A nanobody against a DUF3006 protein

The starting design is a 114-residue nanobody with no reliably predicted position on its target, a DUF3006 domain-containing protein from Psychrobacillus vulpis. All structures and outcomes described here are computed, and none comes from an experiment.

Target sequence: MRKERSLVKWSKYTIDQFDKEIAVLLKYPEETEKLLLPRSQFNDTFQEGDIVHICKQNETYEIRQLKEETQHQKEKIQNLIEELKKNGGARHL

Starting nanobody: QVQLVESGGGLVQAEGSLRLSCLVSGDVDFSHMAGWYRQAPGKQREFVARITRSDRTNYADSVRGRFTISKDNSKKTLYLQMGSLQPEDTAVYYCRLRSGGTYWGQGTQVTVSS

Folding the sequences together gives this model.
């Protein structure tokens, strides 16, 4: 019987090398285990040394760039700060 | 041809500081990814810090906030500033350069006494 409710386990990997058609990844933080993926799964925003999240689903891999998440969070915080400045300045008599 | 030579290790008291240097010589492009790893007795070598081609830095959780990696391209030297040292930081520290290939230094001993 199946239960294909995916067991989504995200693991961190360091991109160690782009070598022609292969990306060499090392499991973070020990970097003693290798994972080889097709280079084509990585667009040109990925760089050697990036830490990424990778999840295996049904013989495929999903890759999420960690730095993009951090930048998105910074932008959210900055926008909130600017809204607070506007409201704070306009509120008092 | 390509050599990586670490220096700056030694014995230091807990809460002390050290700065490690890794001088890279030979015909190699130093602008690529470089980093520091360490190996304590009886343990596997582990990642410590990395600086990428675009100057992004990554740190192992155990050293984040205490160690700072940097480089000087004109001197072809990689640095590791180590602060708030603890006995658990005792290890041989190795520098690593990824540039056309992978290059390792021979290591420098850091010993942190309680």
């Amino acid at each position: 019987m199946r239960k294909e409710r995916s067991l989504v386990k995200w693991s961190k990997y360091t991109i160690d090398q782009f070598d022609k058609e292969i990306a060499v990844l090392l499991k973070y933080p020990e970097e003693t285990e290798k994972l080889l993926l097709p280079r084509s799964q990585f667009n040109d925003t990925f760089q050697e040394g990036d830490i990424v999240h990778i999840c295996k689903q049904n013989e495929t891999y999903e890759i999420r760039q960690l730095k993009e998440e951090t930048q998105h969070q910074k932008e959210k915080i900055q926008n909130l700060i600017e809204e607070l400045k506007k409201n704070g300045g306009a509120r008092h008599l | 041809q390509v050599q990586l030579v670490e220096s700056g290790g030694g014995l230091v008291q807990a809460e002390g500081s050290l700065r490690l240097s890794c001088l890279v010589s030979g015909d190699v492009d130093f602008s690529h990814m470089a980093g520091w790893y360490r190996q304590a007795p009886g343990k596997q070598r582990e990642f410590v810090a990395r600086i990428t081609r675009s100057d992004r830095t990554n740190y192992a959780d155990s050293v984040r906030g205490r160690f700072t990696i940097s480089k000087d391209n004109s001197k072809k030297t990689l640095y590791l500033q180590m602060g708030s040292l603890q006995p658990e930081d005792t290890a041989v520290y190795y520098c690593r350069l990824r540039s056309g290939g992978t290059y390792w230094g021979q290591g420098t001993q850091v010993t942190v006494s309680s």

Residues are numbered sequentially along each chain, not by an antibody scheme. Each design mutates the best nanobody so far, called the template, and is compared with it.

The first design changes Tyr59 to Lys in CDR2, and the mutation is predicted to be tolerated. Neither version docks convincingly, so the exchange of an aromatic ring for a charge cannot be interpreted. The starting design remains the template.

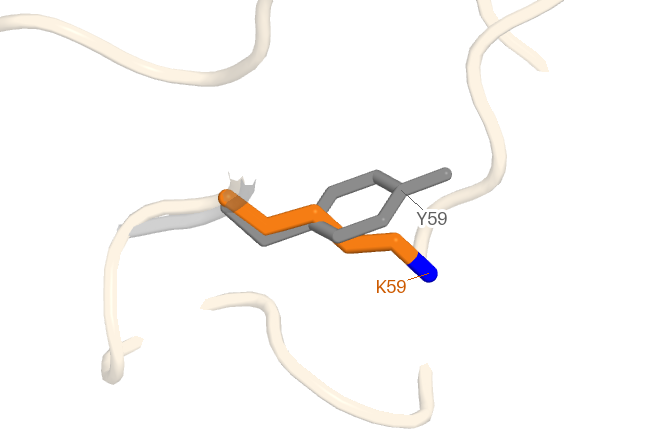
Tyr59 to Lys, with the old binder overlaid on the new pose, the old side chain gray and the new orange; target residues, otherwise blue, are too distant to appear. These views use one predicted model apiece and draw its polar contacts as dashes; the text goes by what most predictions agree on, which may be fewer bonds.

Thr52 to Gln and Arg56 to His in CDR2, with Arg98 to Ile in CDR3, give weaker predicted binding. Two positive charges are removed, but the placement stays uncertain and no contact explains the decline.

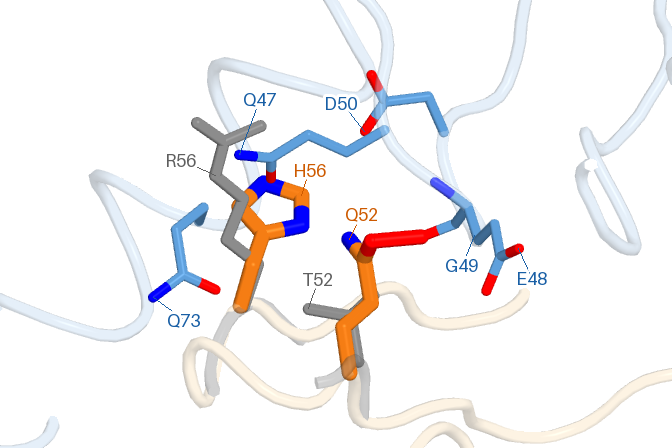
Arg56 to His and Thr52 to Gln near target Gln47, Glu48, Gly49 and Asp50, with the old binder overlaid on the new pose.

A design combining Arg50 to Ile and Arg56 to Tyr in CDR2 with Arg96 to Tyr in CDR3 underperforms in silico. Again arginines give way to neutral residues, and again there is no dependable pose to examine.

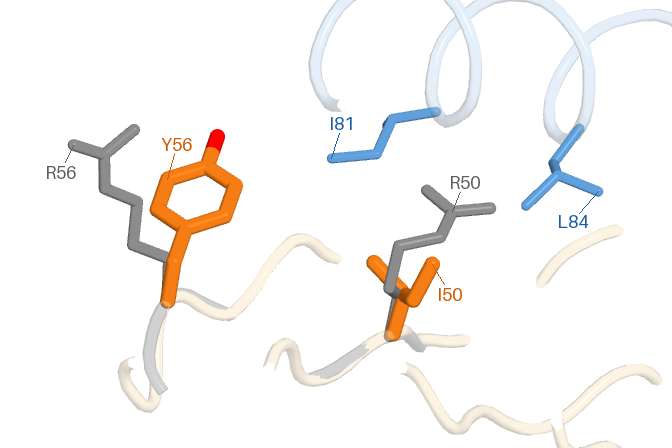
Arg56 to Tyr and Arg50 to Ile near target Ile81 and Leu84, with the old binder overlaid on the new pose.

Asn58 to His, in CDR2, is favored by the calculation. The nanobody now adopts a defined pose, with His58 resting against target Asp50 and Ile51. The ring plausibly offers more packing surface than the amide while staying polar enough for an acidic neighbor. This design becomes the template.

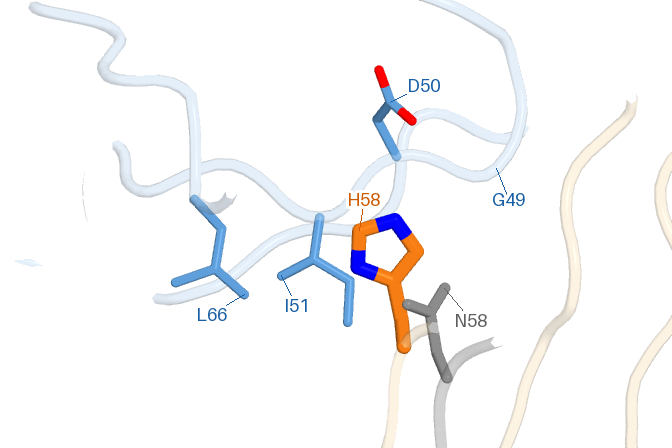
Asn58 to His beside target Gly49, Asp50, Ile51 and Leu66.

For Arg53 to Asn and Thr57 to Asn, both in CDR2, the predicted effect is positive. Neither position touches the target consistently before or after, so the benefit seems indirect. Elsewhere, target Glu48 gains a hydrogen bond from binder His32 and a salt bridge from Arg98, while binder Arg56 hydrogen-bonds to target Gln47. Binder Met33 and Thr52 lose their packing against target Gly49, and Phe47 leaves target Ile51. Both mutations are carried forward.

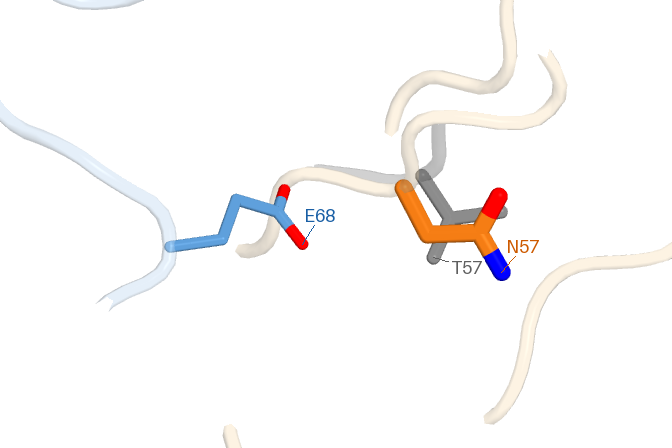
Thr57 to Asn, shown with target Glu68.

His32 to Lys in CDR1, with Ile51 to Val and Thr52 to Ala in CDR2, is predicted to be advantageous. Thr52 only grazes target Glu48 and Gly49, whereas Ala52 nestles against Gly49 and Asp50. Binder Met33 now meets target Glu48 and Gly49, and Phe47 returns to target Ile51. In exchange, position 32 loses its hydrogen bond to target Glu48, and binder Ser54 and Arg56 lose theirs to Gln47. Binder position 51 makes no lasting contact either way. The smaller alanine may allow a closer approach, though its contribution is not isolated. All three mutations join the template.

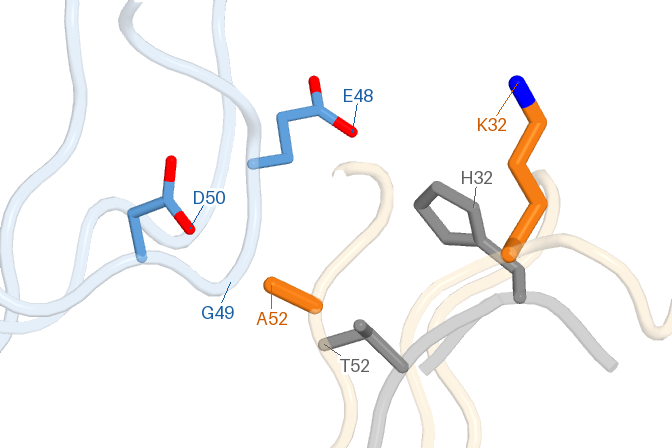
Thr52 to Ala and His32 to Lys, with target Glu48, Gly49 and Asp50.

With Ala52 to Tyr and Asn53 to Lys, predicted binding is much weaker, and the defined pose disappears. In the template, Asn53 now lies against target Glu48 and hydrogen-bonds to it, including backbone to backbone. A bulky ring at 52 could prevent this close approach, and lysine may fit poorly despite its complementary charge.

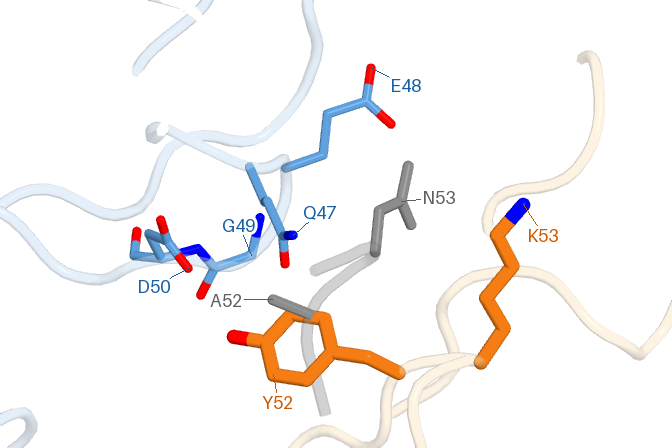
Ala52 to Tyr and Asn53 to Lys beside target Gln47, Glu48, Gly49 and Asp50.

Arg96 to Lys leaves predicted binding about the same. The salt bridge to target Asp16 is lost, as is the packing of binder Phe47 on target Glu31 and of Arg98 on target Gln17. That bridge appears dispensable, at least while a positive charge remains. The template keeps arginine.

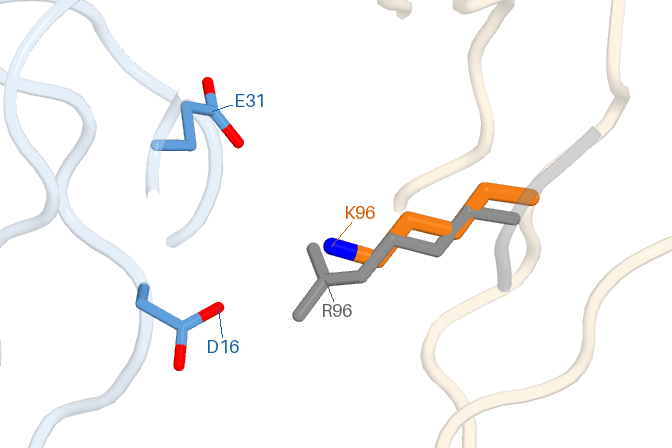
Arg96 to Lys, with target Asp16 and Glu31.

The calculation strongly disfavors Asn53 to Arg paired with Asn57 to Ile. Arg53 keeps none of the asparagine's contacts with target Glu48, and position 57 still has no regular partner. The nanobody shifts: its Ser54 gains a hydrogen bond to target Gln47, but Met33 and Phe47 lose packing, and Arg50 loses its bond to the backbone of target Gly49. The contacts point toward position 53, although either mutation could contribute.

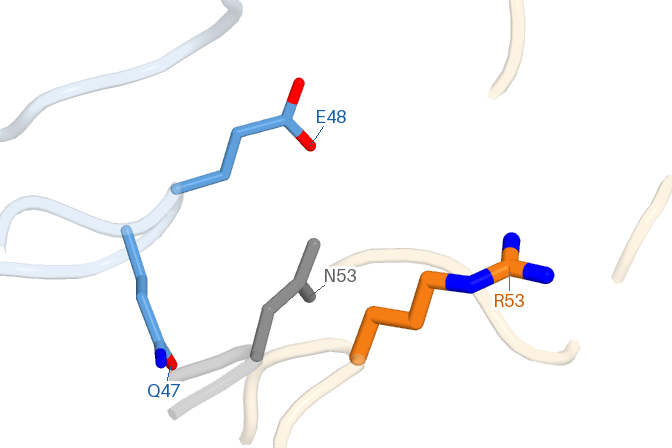
Asn53 to Arg near target Gln47 and Glu48.

Together, Ala52 to Val, Asn53 to Lys and Ser54 to Gly have a large negative predicted effect. Val52 still reaches target Gly49 but not Asp50, and Lys53 gives up target Glu48 for a glancing contact with Gln47. Gly54 loses the serine's hydrogen bond to target Asp50 and its packing against Gln47, while binder Met33 also leaves Glu48. This stretch of CDR2 seems to need a close fit of short side chains.

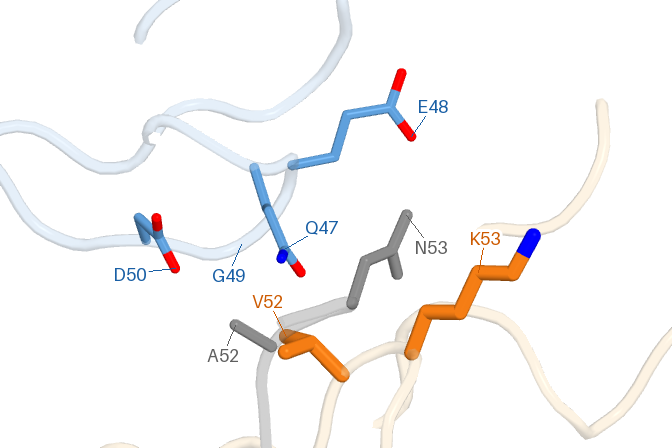
Ala52 to Val and Asn53 to Lys, with target Gln47, Glu48, Gly49 and Asp50.

Arg50 to His with His58 to Leu is predicted to be severely damaging, and no reliable pose remains. The template's Arg50 forms a salt bridge with target Glu31 and hydrogen-bonds to Thr14 and the Gly49 backbone, a span that the shorter, mostly neutral histidine is unlikely to cover. Leucine cannot reproduce the hydrogen bond from His58 to target Asp50.

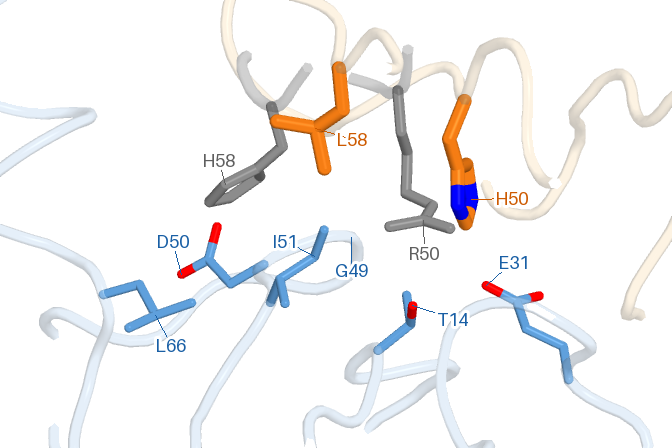
His58 to Leu and Arg50 to His among target Thr14, Glu31, Gly49, Asp50 and Ile51.

Arg96 to Tyr, on its own, underperforms the template in silico. Tyrosine loses the salt bridge to target Asp16 and finds no replacement. Since lysine also loses that bridge and is tolerated, the difference may lie in longer-range attraction to an acidic surface, or in accommodating the ring.

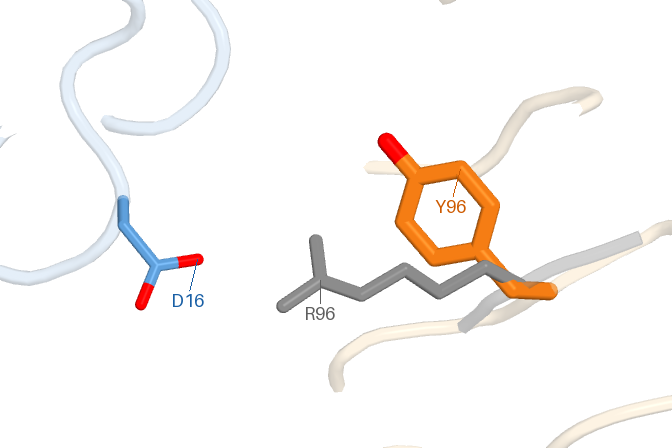
Arg96 to Tyr, with target Asp16.

Predicted binding is far weaker with Asn53 to Lys, Ser54 to Gly and His58 to Asn combined. Positions 53 and 54 disengage, while Asn58 stays against target Ile51 but hydrogen-bonds to the Gly49 backbone instead of Asp50. In the altered pose, binder Met33 and Phe47 lose packing, and new bonds from Arg56 to target Gln47 and Glu48 evidently do not compensate.

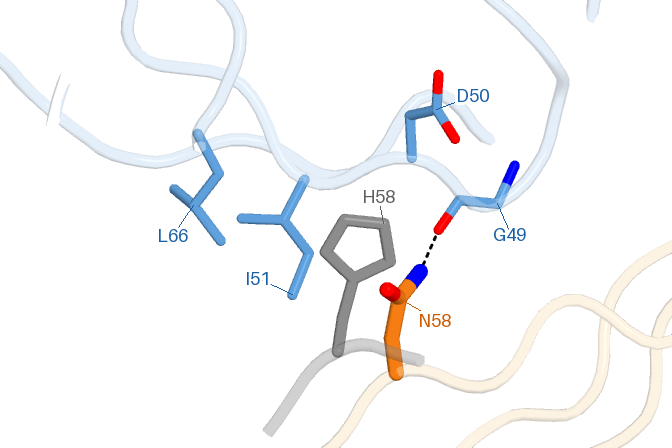
His58 to Asn beside target Gly49, Asp50, Ile51 and Leu66.

A design with Arg50 to Ile, Asn53 to His and Arg96 to Gly is heavily disfavored by the calculation and cannot be placed with confidence. It replaces partners of target Glu31, Glu48 and Asp16 at once, so no single mutation can be blamed.

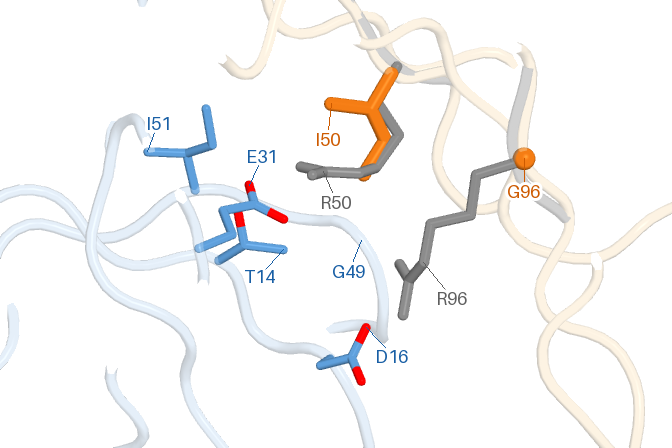
Arg50 to Ile and Arg96 to Gly, overlaid on the template's pose, with target Thr14, Asp16, Glu31 and Gly49.

For Arg50 to Met, Arg56 to Phe and Arg98 to Lys, the predicted effect is strongly negative, and the pose is again undefined. Methionine cannot supply the polar network of Arg50. Phenylalanine cannot replace the salt bridge from Arg56 to target Asp50 or its hydrogen bond to the Thr45 backbone. Lysine at least preserves the charge that Arg98 presents to target Asp16.

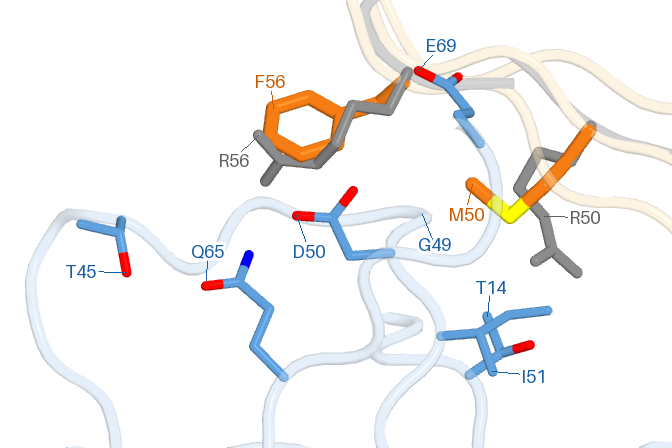
Arg56 to Phe and Arg50 to Met, overlaid on the template's pose, with target Thr14, Thr45, Gly49, Asp50 and Glu69.

Returning Asn57 to Thr makes predicted binding weaker. Asn57 has no persistent target contact, and threonine merely brushes target Gln73, yet the nanobody moves. Its Phe47 leaves target Ile51, and the hydrogen bonds from Arg50 to target Gly49 and from His58 to target Asp50 break. Asparagine may help by shaping the loop that positions its neighbors.

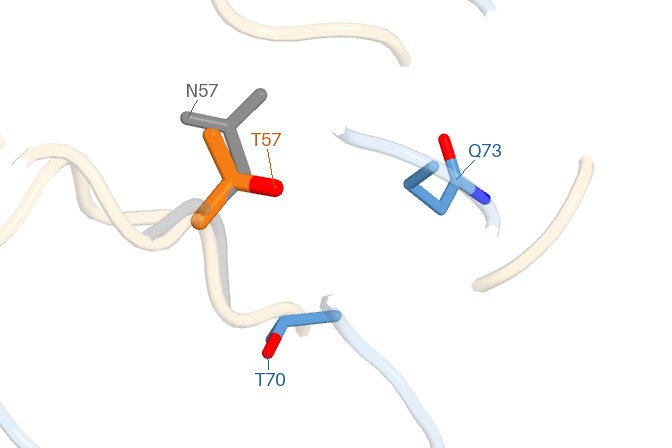
Asn57 to Thr near target Thr70 and Gln73, with the old binder overlaid on the new pose.

Ala52 to Phe with Arg98 to Lys underperforms by a wide margin in silico. Lys98 retains the arginine's contacts with target Asp16 and Gln17, except the hydrogen bond to the Asp16 backbone. Phe52 lies on target Glu48 and Gly49 and no longer on Asp50. Binder Arg56 gains contacts with target Gln47 and Glu48, but Met33 loses packing and Arg50 loses its bond to target Gly49. The ring may be wedging the surfaces apart, though a cost from lysine cannot be excluded.

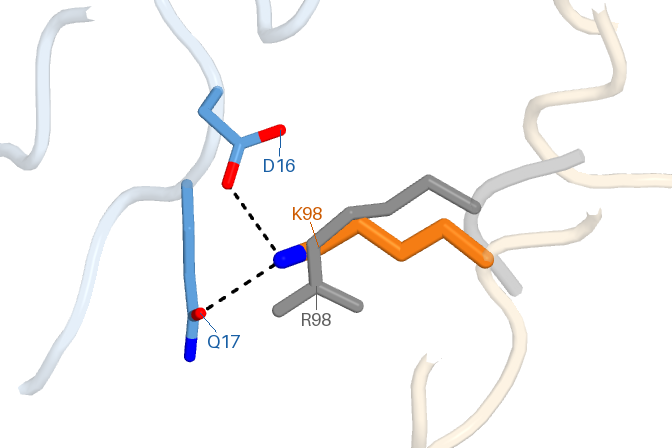
Arg98 to Lys beside target Asp16 and Gln17.

The best design is therefore the template carrying His32 to Lys, Ile51 to Val, Thr52 to Ala, Arg53 to Asn, Thr57 to Asn and Asn58 to His. Its predicted binding is far stronger than that of the start, with moderate confidence in the modelled interface.

Final nanobody: QVQLVESGGGLVQAEGSLRLSCLVSGDVDFSKMAGWYRQAPGKQREFVARVANSDRNHYADSVRGRFTISKDNSKKTLYLQMGSLQPEDTAVYYCRLRSGGTYWGQGTQVTVSS

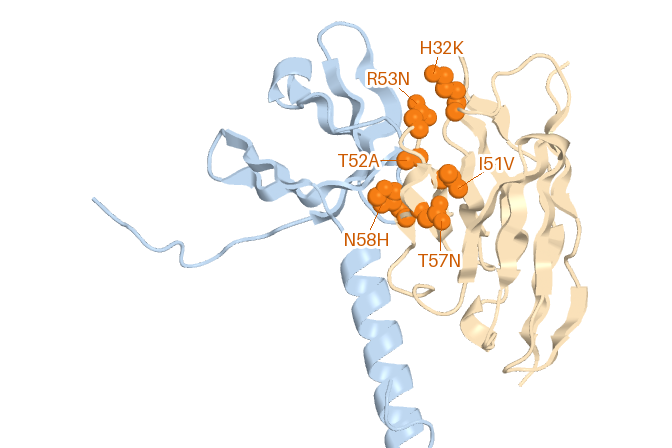
The final complex, with the target pale blue, the nanobody pale orange and the side chains that differ from the start as orange spheres.

The predictions favor a binder that fits closely against the target stretch from Gln47 to Ile51 and offers positive charges to the surrounding acids. In CDR2 this means a small alanine at 52, short hydrogen-bonding residues at 53 and 54, histidine at 58 and a supporting asparagine at 57. Of these, only 57 and 58 are tested by single mutations. Binder Arg50, Arg56 and Arg98 pair with target Glu31, Asp50 and Asp16 respectively, while position 96 accepts arginine or lysine. Binder Met33 and the framework residues Tyr37 and Phe47 add packing, though none is varied. The calculations disfavor designs that put bulk at 52, long basic side chains at 53, β-branched residues at 57, or neutral residues in place of the interface arginines.